# Nanobody contacts with a Lactococcus FtsK/SpoIIIE protein

A surface that mixes aromatic rings, charged side chains and exposed backbone requires a binder to cover nonpolar groups while leaving polar ones with partners. The helices and loops of this site, on a putative cell division FtsK/SpoIIIE protein from Lactococcus, posed that problem for a 115-residue nanobody. All structures and binding changes came from computation, not experiment.

Target sequence: MKKYNYTPIPLYHNVQWNLTSESCHILLLSPTGGGKSYLTAYLLAMAVKRGHTVYFVDAKNSDFGAIVKKAGIKVASTPEEIIDLLKFMVNKMESTYSEHYENRTIDFGANFSSLNLPAHILIFDEVLAGLHAGDKKQKQEMENLLKQIALKGRMAGFIICLTSQYLLSTDLPQSINSQCQTRIVLGSEVSEELFHIATRHYKKDLGTAYKGGVGRGYAVNPQTGLTYFESPKMVLKGYDYTGLLKKLKGDKHD

Starting nanobody: EVQLVESGGGLVQTGDSLRLSCAASGSVSSLAQVAWFRQAPGKQRELVARVITAYVTGYADFAKVRFTISRDTAKQTVYLQMSSLRPEDTAVYYCAVNQNDVNYWGQGTQVTVSS

Here is the predicted structure of the unmutated complex.
Amino acid sequence: MKKYNYTPIPLYHNVQWNLTSESCHILLLSPTGGGKSYLTAYLLAMAVKRGHTVYFVDAKNSDFGAIVKKAGIKVASTPEEIIDLLKFMVNKMESTYSEHYENRTIDFGANFSSLNLPAHILIFDEVLAGLHAGDKKQKQEMENLLKQIALKGRMAGFIICLTSQYLLSTDLPQSINSQCQTRIVLGSEVSEELFHIATRHYKKDLGTAYKGGVGRGYAVNPQTGLTYFESPKMVLKGYDYTGLLKKLKGDKHD
Amino acid sequence: EVQLVESGGGLVQTGDSLRLSCAASGSVSSLAQVAWFRQAPGKQRELVARVITAYVTGYADFAKVRFTISRDTAKQTVYLQMSSLRPEDTAVYYCAVNQNDVNYWGQGTQVTVSS
Repeated sequence: MKKYNYTPIPLYHNVQWNLTSESCHILLLSPTGGGKSYLTAYLLAMAVKRGHTVYFVDAKNSDFGAIVKKAGIKVASTPEEIIDLLKFMVNKMESTYSEHYENRTIDFGANFSSLNLPAHILIFDEVLAGLHAGDKKQKQEMENLLKQIALKGRMAGFIICLTSQYLLSTDLPQSINSQCQTRIVLGSEVSEELFHIATRHYKKDLGTAYKGGVGRGYAVNPQTGLTYFESPKMVLKGYDYTGLLKKLKGDKHD
Repeated sequence: EVQLVESGGGLVQTGDSLRLSCAASGSVSSLAQVAWFRQAPGKQRELVARVITAYVTGYADFAKVRFTISRDTAKQTVYLQMSSLRPEDTAVYYCAVNQNDVNYWGQGTQVTVSS
């Protein structure tokens, strides 16, 4: 009986989201109008379809966040709620290590998949908005909690997906940034600077003209290197996304 | 490709301390899981201590107080500091690394604790 599906989530051609790999954490950069919301919705839906637990941060109180919340997914918006959610995730991660990894059999190398445990996936939409939503102490606490998930989470299945419209090299602690090995940039209006921050490459490294656009851009992970990328098609316009998520969870309400 | 070589084993007396070393001859990621196991004659191999990520360690109950696992990533070396050794700690001690879902094992080093 497969309660959870651990096979890689397809994104585009040979670009995959492999939840058990070192490249499980995602950084998604996309200027306004670049299609970030459609890819975010795809990632969330596919994680739910695979039986995993998703947590959503919606610092801007978006319509999408409200739709996700109605589906029964834990959503945090205020600085206090974000910190509480991150603390909850860190505590659950630490309990997983204590319960399962201190009392394991001789099977060395087991991870959350081999233990038949769900992934716990944080989708932190507009990560800079969230980090700056509160005061300096709250920002530091969020960064510390995110660092713990980024640095400790892989074997226990605790995964972060961070999205932003823009990012400077100093905006995100290096310890978090370096752990996001799946890196995606979307949009037509991506500066050389943003492209480099996202991909760790320059546009000249493409060998062709820049091809980014709405829902289109480039991806990097250890397995594919720098490659052209198109966001999977996601049916959202005029669609009952809340209803979709409820069906994917197996959560049917009359 | 990773190869592991343990050293530091030997014959010691009850109450002594001993430090085991494990040198890796390939590239070992700082995110790789590293561990020490032991196997006494006629018994199954058992976990002694592990480092699951750079920041998470775990110990078997018998090791929690007396043994410390540590790691020097610059030297690609894993250590097991053992103190207050007892005759029941007599075993072959194995270094292990899990990286990219592949397990690597050393050949083992013998620790013998006399009364």

Residues were numbered sequentially along each chain, and all substitutions were in the binder. Each candidate was made from, and compared with, the best design so far, the incumbent. The starting nanobody had no reliable modelled placement on the target.

## CDR1 and CDR3

Candidate 1 combined Leu31→Thr in CDR1 with Asn98→Arg in CDR3 and ranked better, becoming the incumbent. A defined complex emerged, in which the Thr31 backbone hydrogen-bonded to target Arg154 and Arg98 lay against target Phe108 and Gly109. Arginine's long, flat-ended side chain can cover a ring, although either substitution could have produced the gain.

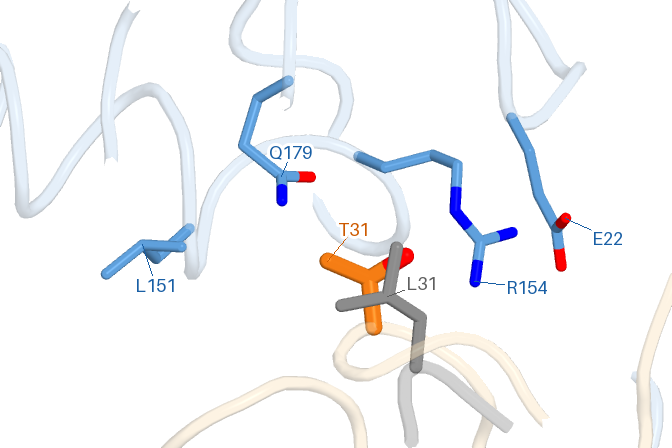
Leu31→Thr near target Glu22, Leu151 and Arg154, with the old side chain gray, the new one orange and target residues blue. These views use one predicted model apiece and draw its polar contacts as dashes; the text counts only contacts that most of the models share.

With Gln33→Met and Val34→Ala in CDR1, predicted affinity decreased sharply. Gln33 had rested on target Phe108 and hydrogen-bonded to its backbone, while Val34 had made no consistent contact. Methionine cannot donate that bond, but the candidate could not be placed reliably, leaving the cause uncertain.

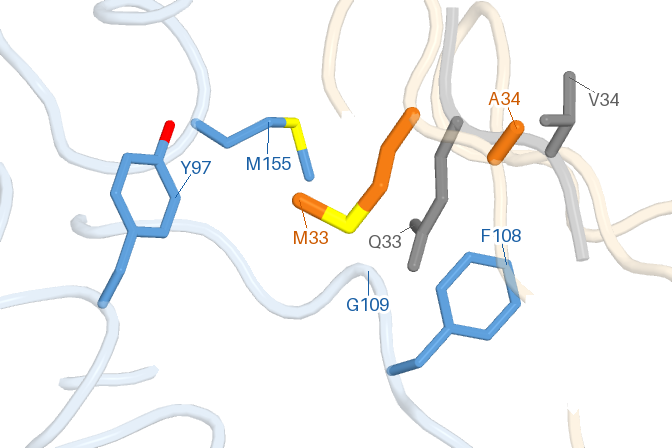
Gln33→Met and Val34→Ala with target Tyr97, Phe108, Gly109 and Met155.

Val34→Ala paired with Arg98→His ranked worse. No dependable complex was obtained. The shorter histidine may have failed to cover target Phe108 and Gly109 as arginine had, though an indirect effect of Ala34 was also possible.

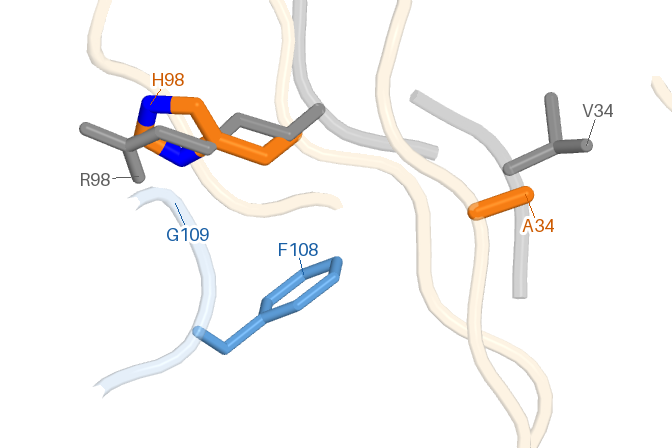
Arg98→His and Val34→Ala with target Phe108 and Gly109.

Ala35→Met and Arg98→Tyr were predicted to diminish binding greatly. Both original residues had touched target Phe108, and the candidate lacked a settled position. A longer side chain at 35 and a rigid ring at 98 may have crowded the phenylalanine.

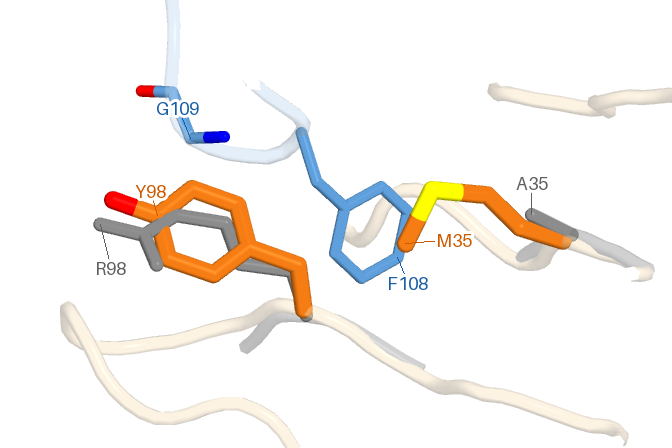
Arg98→Tyr and Ala35→Met, laid onto the earlier design's pose, beside target Phe108 and Gly109.

## CDR2 and the flanking loops

The predicted effect of Val56→Thr in CDR2 with Asn103→Met in CDR3 was strongly negative. Val56 had leaned on target Tyr97, and binder Asn103 on target Phe108. The complex became uncertain, perhaps because threonine put a hydroxyl where a methyl had suited the tyrosine ring.

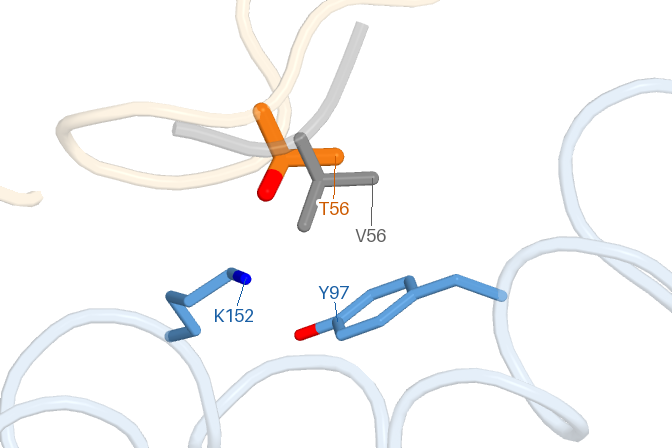
Val56→Thr beside target Tyr97 and Lys152.

Candidate 6, carrying Arg50→Lys and Asn103→Ser, ranked far worse and had no credible placement. Arg50 had only grazed target Arg104, Ile106, Asp107 and Phe108. Lysine preserved the charge but lacked the broad hydrogen-bonding guanidinium group, while serine offered less surface to Phe108.

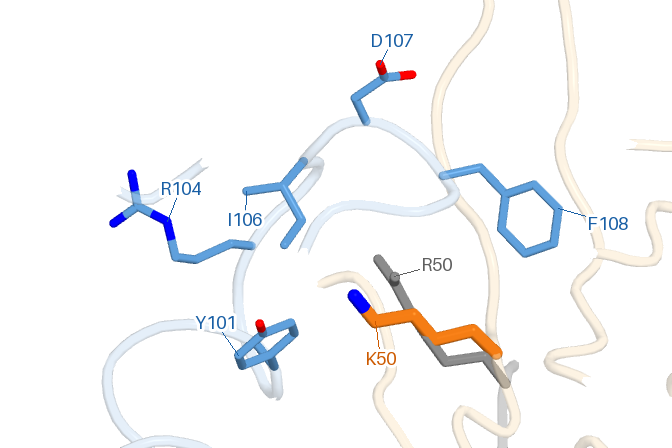
Arg50→Lys near target Tyr101, Arg104, Ile106 and Phe108.

Combining Ser29→Ala with Arg50→Lys was predicted to be very harmful. The complex was again undefined. Because Ser29 had no stable target contact, suspicion fell on the lysine shared with the previous candidate, although it was never tested alone.

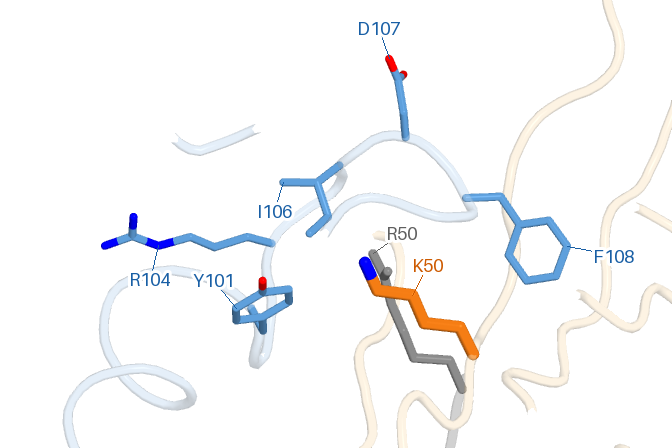
Arg50→Lys with target Tyr101, Arg104, Ile106, Asp107 and Phe108.

For Thr53→Gln with Asn103→Tyr, predicted affinity decreased steeply. Thr53 had sat against target Lys152, whose hydrocarbon stem may have been a poor partner for a polar amide. Tyrosine also added bulk near target Phe108, and without a trustworthy complex the two explanations could not be separated.

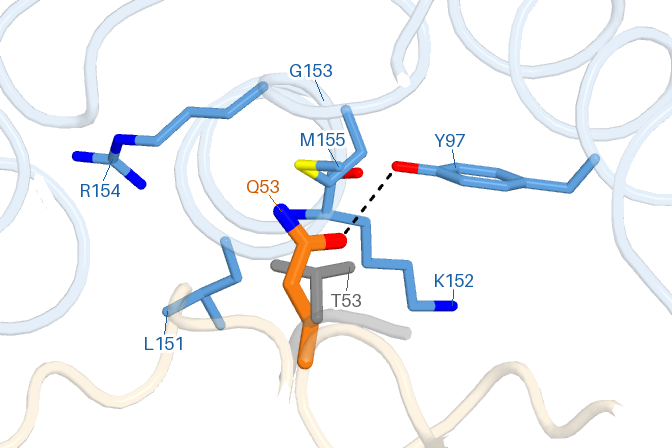
Thr53→Gln among target Tyr97, Leu151, Lys152 and Met155.

## The helical face around target Tyr97 and Lys152

Gln33→Met, Val34→Ala and Thr53→Leu together were predicted to boost binding greatly, and candidate 9 became the incumbent. Leu53 reached target Tyr97 as well as Lys152. Met33 stayed on target Phe108 without glutamine's hydrogen bond, and Ala34 brushed the same residue. Binder Ser30 gained a hydrogen bond to the target Leu151 backbone, and Thr31 engaged target Lys152 and Arg154, while Ile52 lost its packing on Tyr97 and Tyr55 its packing on Lys152.

Only Leu53 distinguished this design from candidate 2, so it accounted for the reversal in that background, probably by bridging the tyrosine ring and lysine stem with a nonpolar side chain.

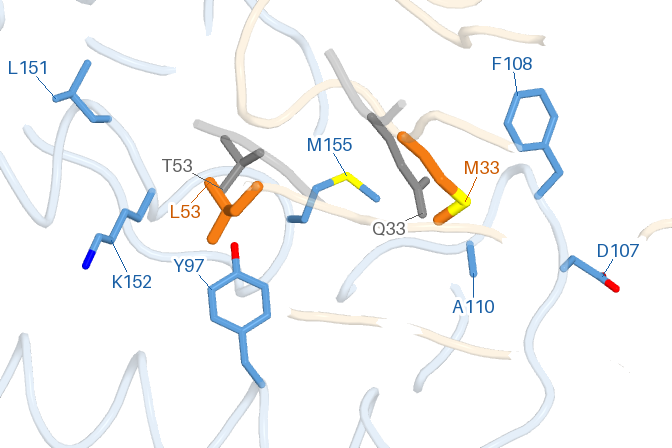
Thr53→Leu and Gln33→Met with target Tyr97, Phe108, Lys152 and Met155.

Leu53→Gly with Val56→Leu ranked far worse, and the binder's position became unreliable. Glycine removed the side chain spanning target Tyr97 and Lys152. The larger leucine at 56 may also have fitted poorly where valine had met target Tyr97 and Tyr101.

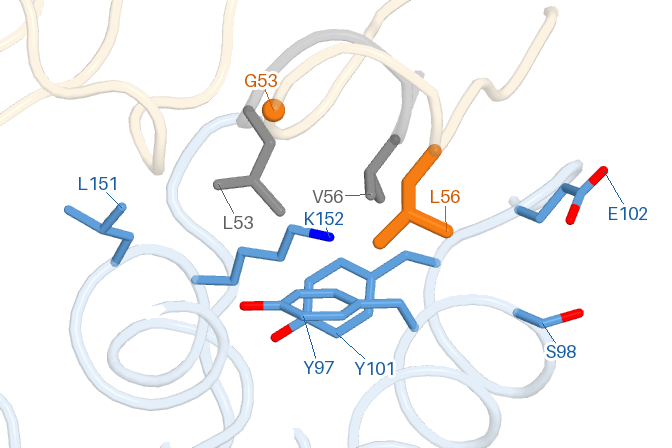
Val56→Leu and Leu53→Gly near target Tyr97, Tyr101 and Lys152.

## The target segment from Tyr101 to Gly109

The predicted effect of Ala35→Gly and Thr57→Ile was positive, making candidate 11 the incumbent. Thr57 had only skimmed target Tyr101, Glu102 and Asn103, whereas the Ile57 backbone hydrogen-bonded to Glu102 and to the backbone of target Asn103. Gly35 made lighter contact with target Phe108 than alanine had, and binder Arg50 settled against that residue as binder Asn103 withdrew. Since the new bonds used the main chain, the benefit may have come from a small repositioning, which either substitution could have allowed.

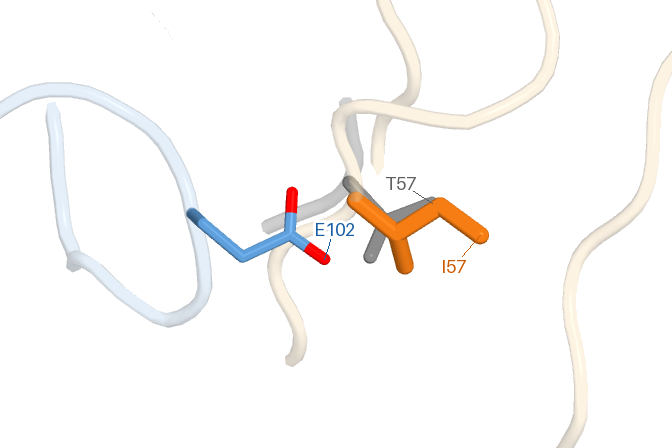
Thr57→Ile beside target Glu102.

Met33→Glu and Ile57→Thr were predicted to diminish binding. Glu33 remained on target Phe108 and added a hydrogen bond to the Gly109 backbone, and binder Asn103 returned to Phe108. Thr57 kept the backbone bond with target Asn103 but lost the one to Glu102. Binder Arg50 also lost its bond to the target Arg104 backbone, and Thr31 its packing on target Lys152 and Arg154. These losses, and perhaps the cost of partly burying a charge, appeared to outweigh the gains.

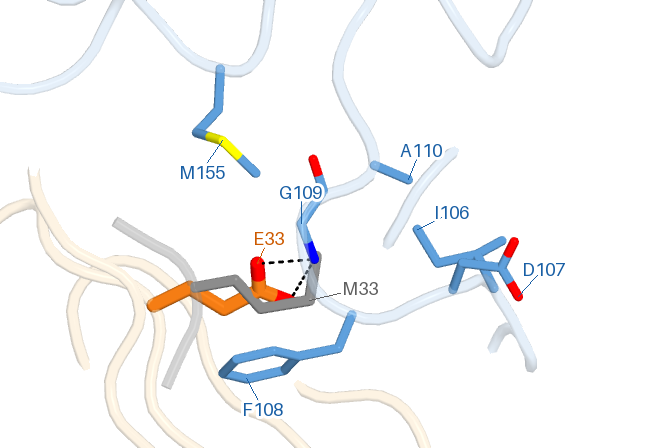
Met33→Glu near target Asp107, Phe108, Gly109 and Met155.

Candidate 13 introduced Arg50→Trp and Ile52→Phe and ranked far worse. Trp50 touched target Tyr101, Ile106 and Phe108 but lost arginine's hydrogen bonds to the Tyr101 and Arg104 backbones. Phe52 kept target Met155 and exchanged Tyr101 for Tyr97, which binder Leu53 no longer reached. Thr31 shifted from target Lys152 and Arg154 to Leu151. New contacts from binder Met33 to target Gly109 and from the binder Tyr59 backbone to target Thr105 did not compensate, suggesting that the rings had displaced a better fit.

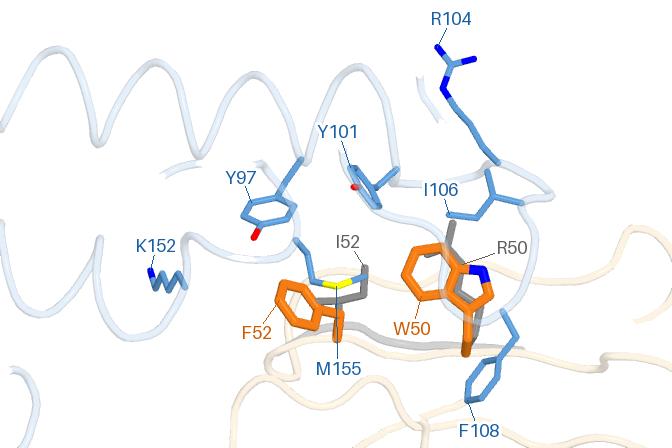
Arg50→Trp and Ile52→Phe with target Tyr97, Tyr101, Arg104, Phe108 and Met155.

## The edges near target Glu22 and Glu94

With Ser29→Tyr and Thr31→Trp, predicted affinity decreased. Serine had scarcely reached target Glu22, whereas Tyr29 lay against it and formed a hydrogen bond. Trp31 also touched Glu22 and kept target Arg154, but gave up Lys152. The contacts did not clearly explain the decline, although bonds to an exposed glutamate often add little because water competes for them.

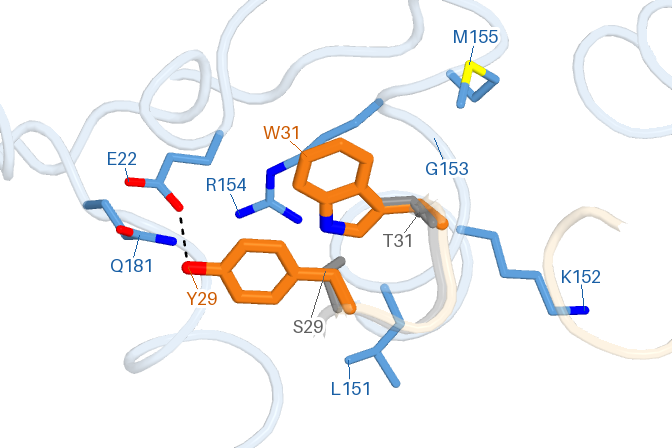
Thr31→Trp and Ser29→Tyr near target Glu22, Lys152 and Arg154.

Leu53→Tyr and Tyr55→Trp were predicted to be strongly harmful. Tyr53 retained target Lys152 but lost Tyr97. Trp55 also lay on Lys152, giving up the packing and hydrogen bond that Tyr55 had made with target Glu94. Binder Thr31 lost Lys152, while Met33 gained target Gly109. The larger rings seemed to gather on the lysine at the expense of the helix bearing Glu94 and Tyr97.

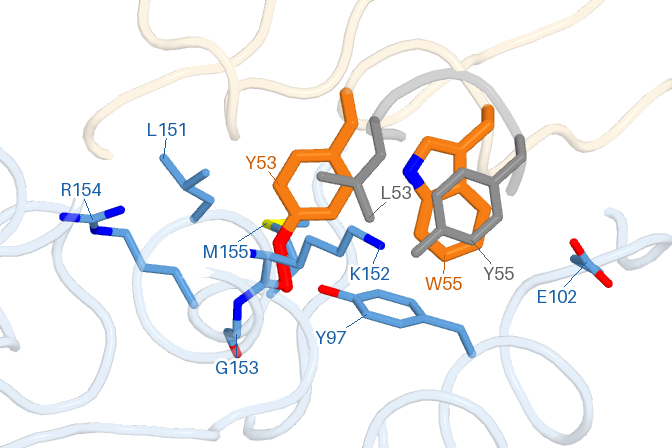
Leu53→Tyr and Tyr55→Trp with target Tyr97, Glu102, Lys152 and Met155.

## The whole interface

Candidate 11 was the best design overall, ranking far better than the start with a confidently predicted interface. It carried Leu31→Thr, Gln33→Met, Val34→Ala, Ala35→Gly, Thr53→Leu, Thr57→Ile and Asn98→Arg.

Final nanobody: EVQLVESGGGLVQTGDSLRLSCAASGSVSSTAMAGWFRQAPGKQRELVARVILAYVIGYADFAKVRFTISRDTAKQTVYLQMSSLRPEDTAVYYCAVRQNDVNYWGQGTQVTVSS

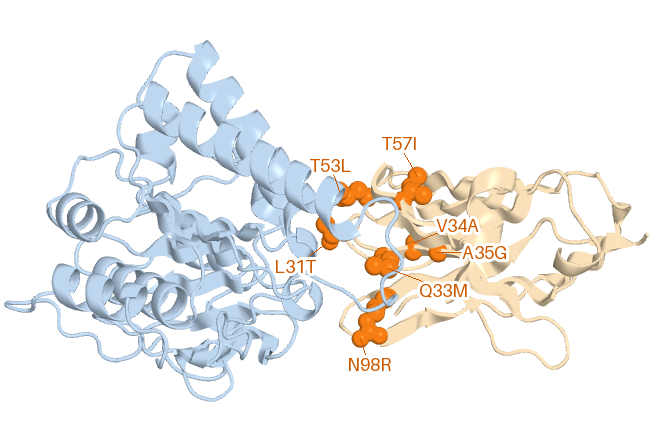
The final complex, with the target pale blue, the binder pale orange and side chains that differ from the start as orange spheres.

The predictions favored enclosing target Phe108 with binder Met33, framework Phe37, Arg50, Ala96 and Arg98, with little bulk at position 35. On the helices they favored medium-sized aliphatic side chains: Ile52 against target Tyr101 and Met155, Val56 against Tyr97 and Tyr101, and, best supported, Leu53 between Tyr97 and Lys152.

The favored polar contacts often involved the target's backbone, with binder Arg50 bonding to Tyr101 and Arg104, Ser30 to Leu151, and the Ile57 main chain to Asn103. At the edges, compact Thr31 sat against target Lys152 and Arg154, Tyr55 bonded to Glu94, and Gln99 touched Glu22.

The predictions disfavored candidates that replaced either interface arginine, put a negative charge at 33, or added large rings at 31, 52, 53 or 55. Those substitutions were all tested in combination, so their individual costs remained uncertain.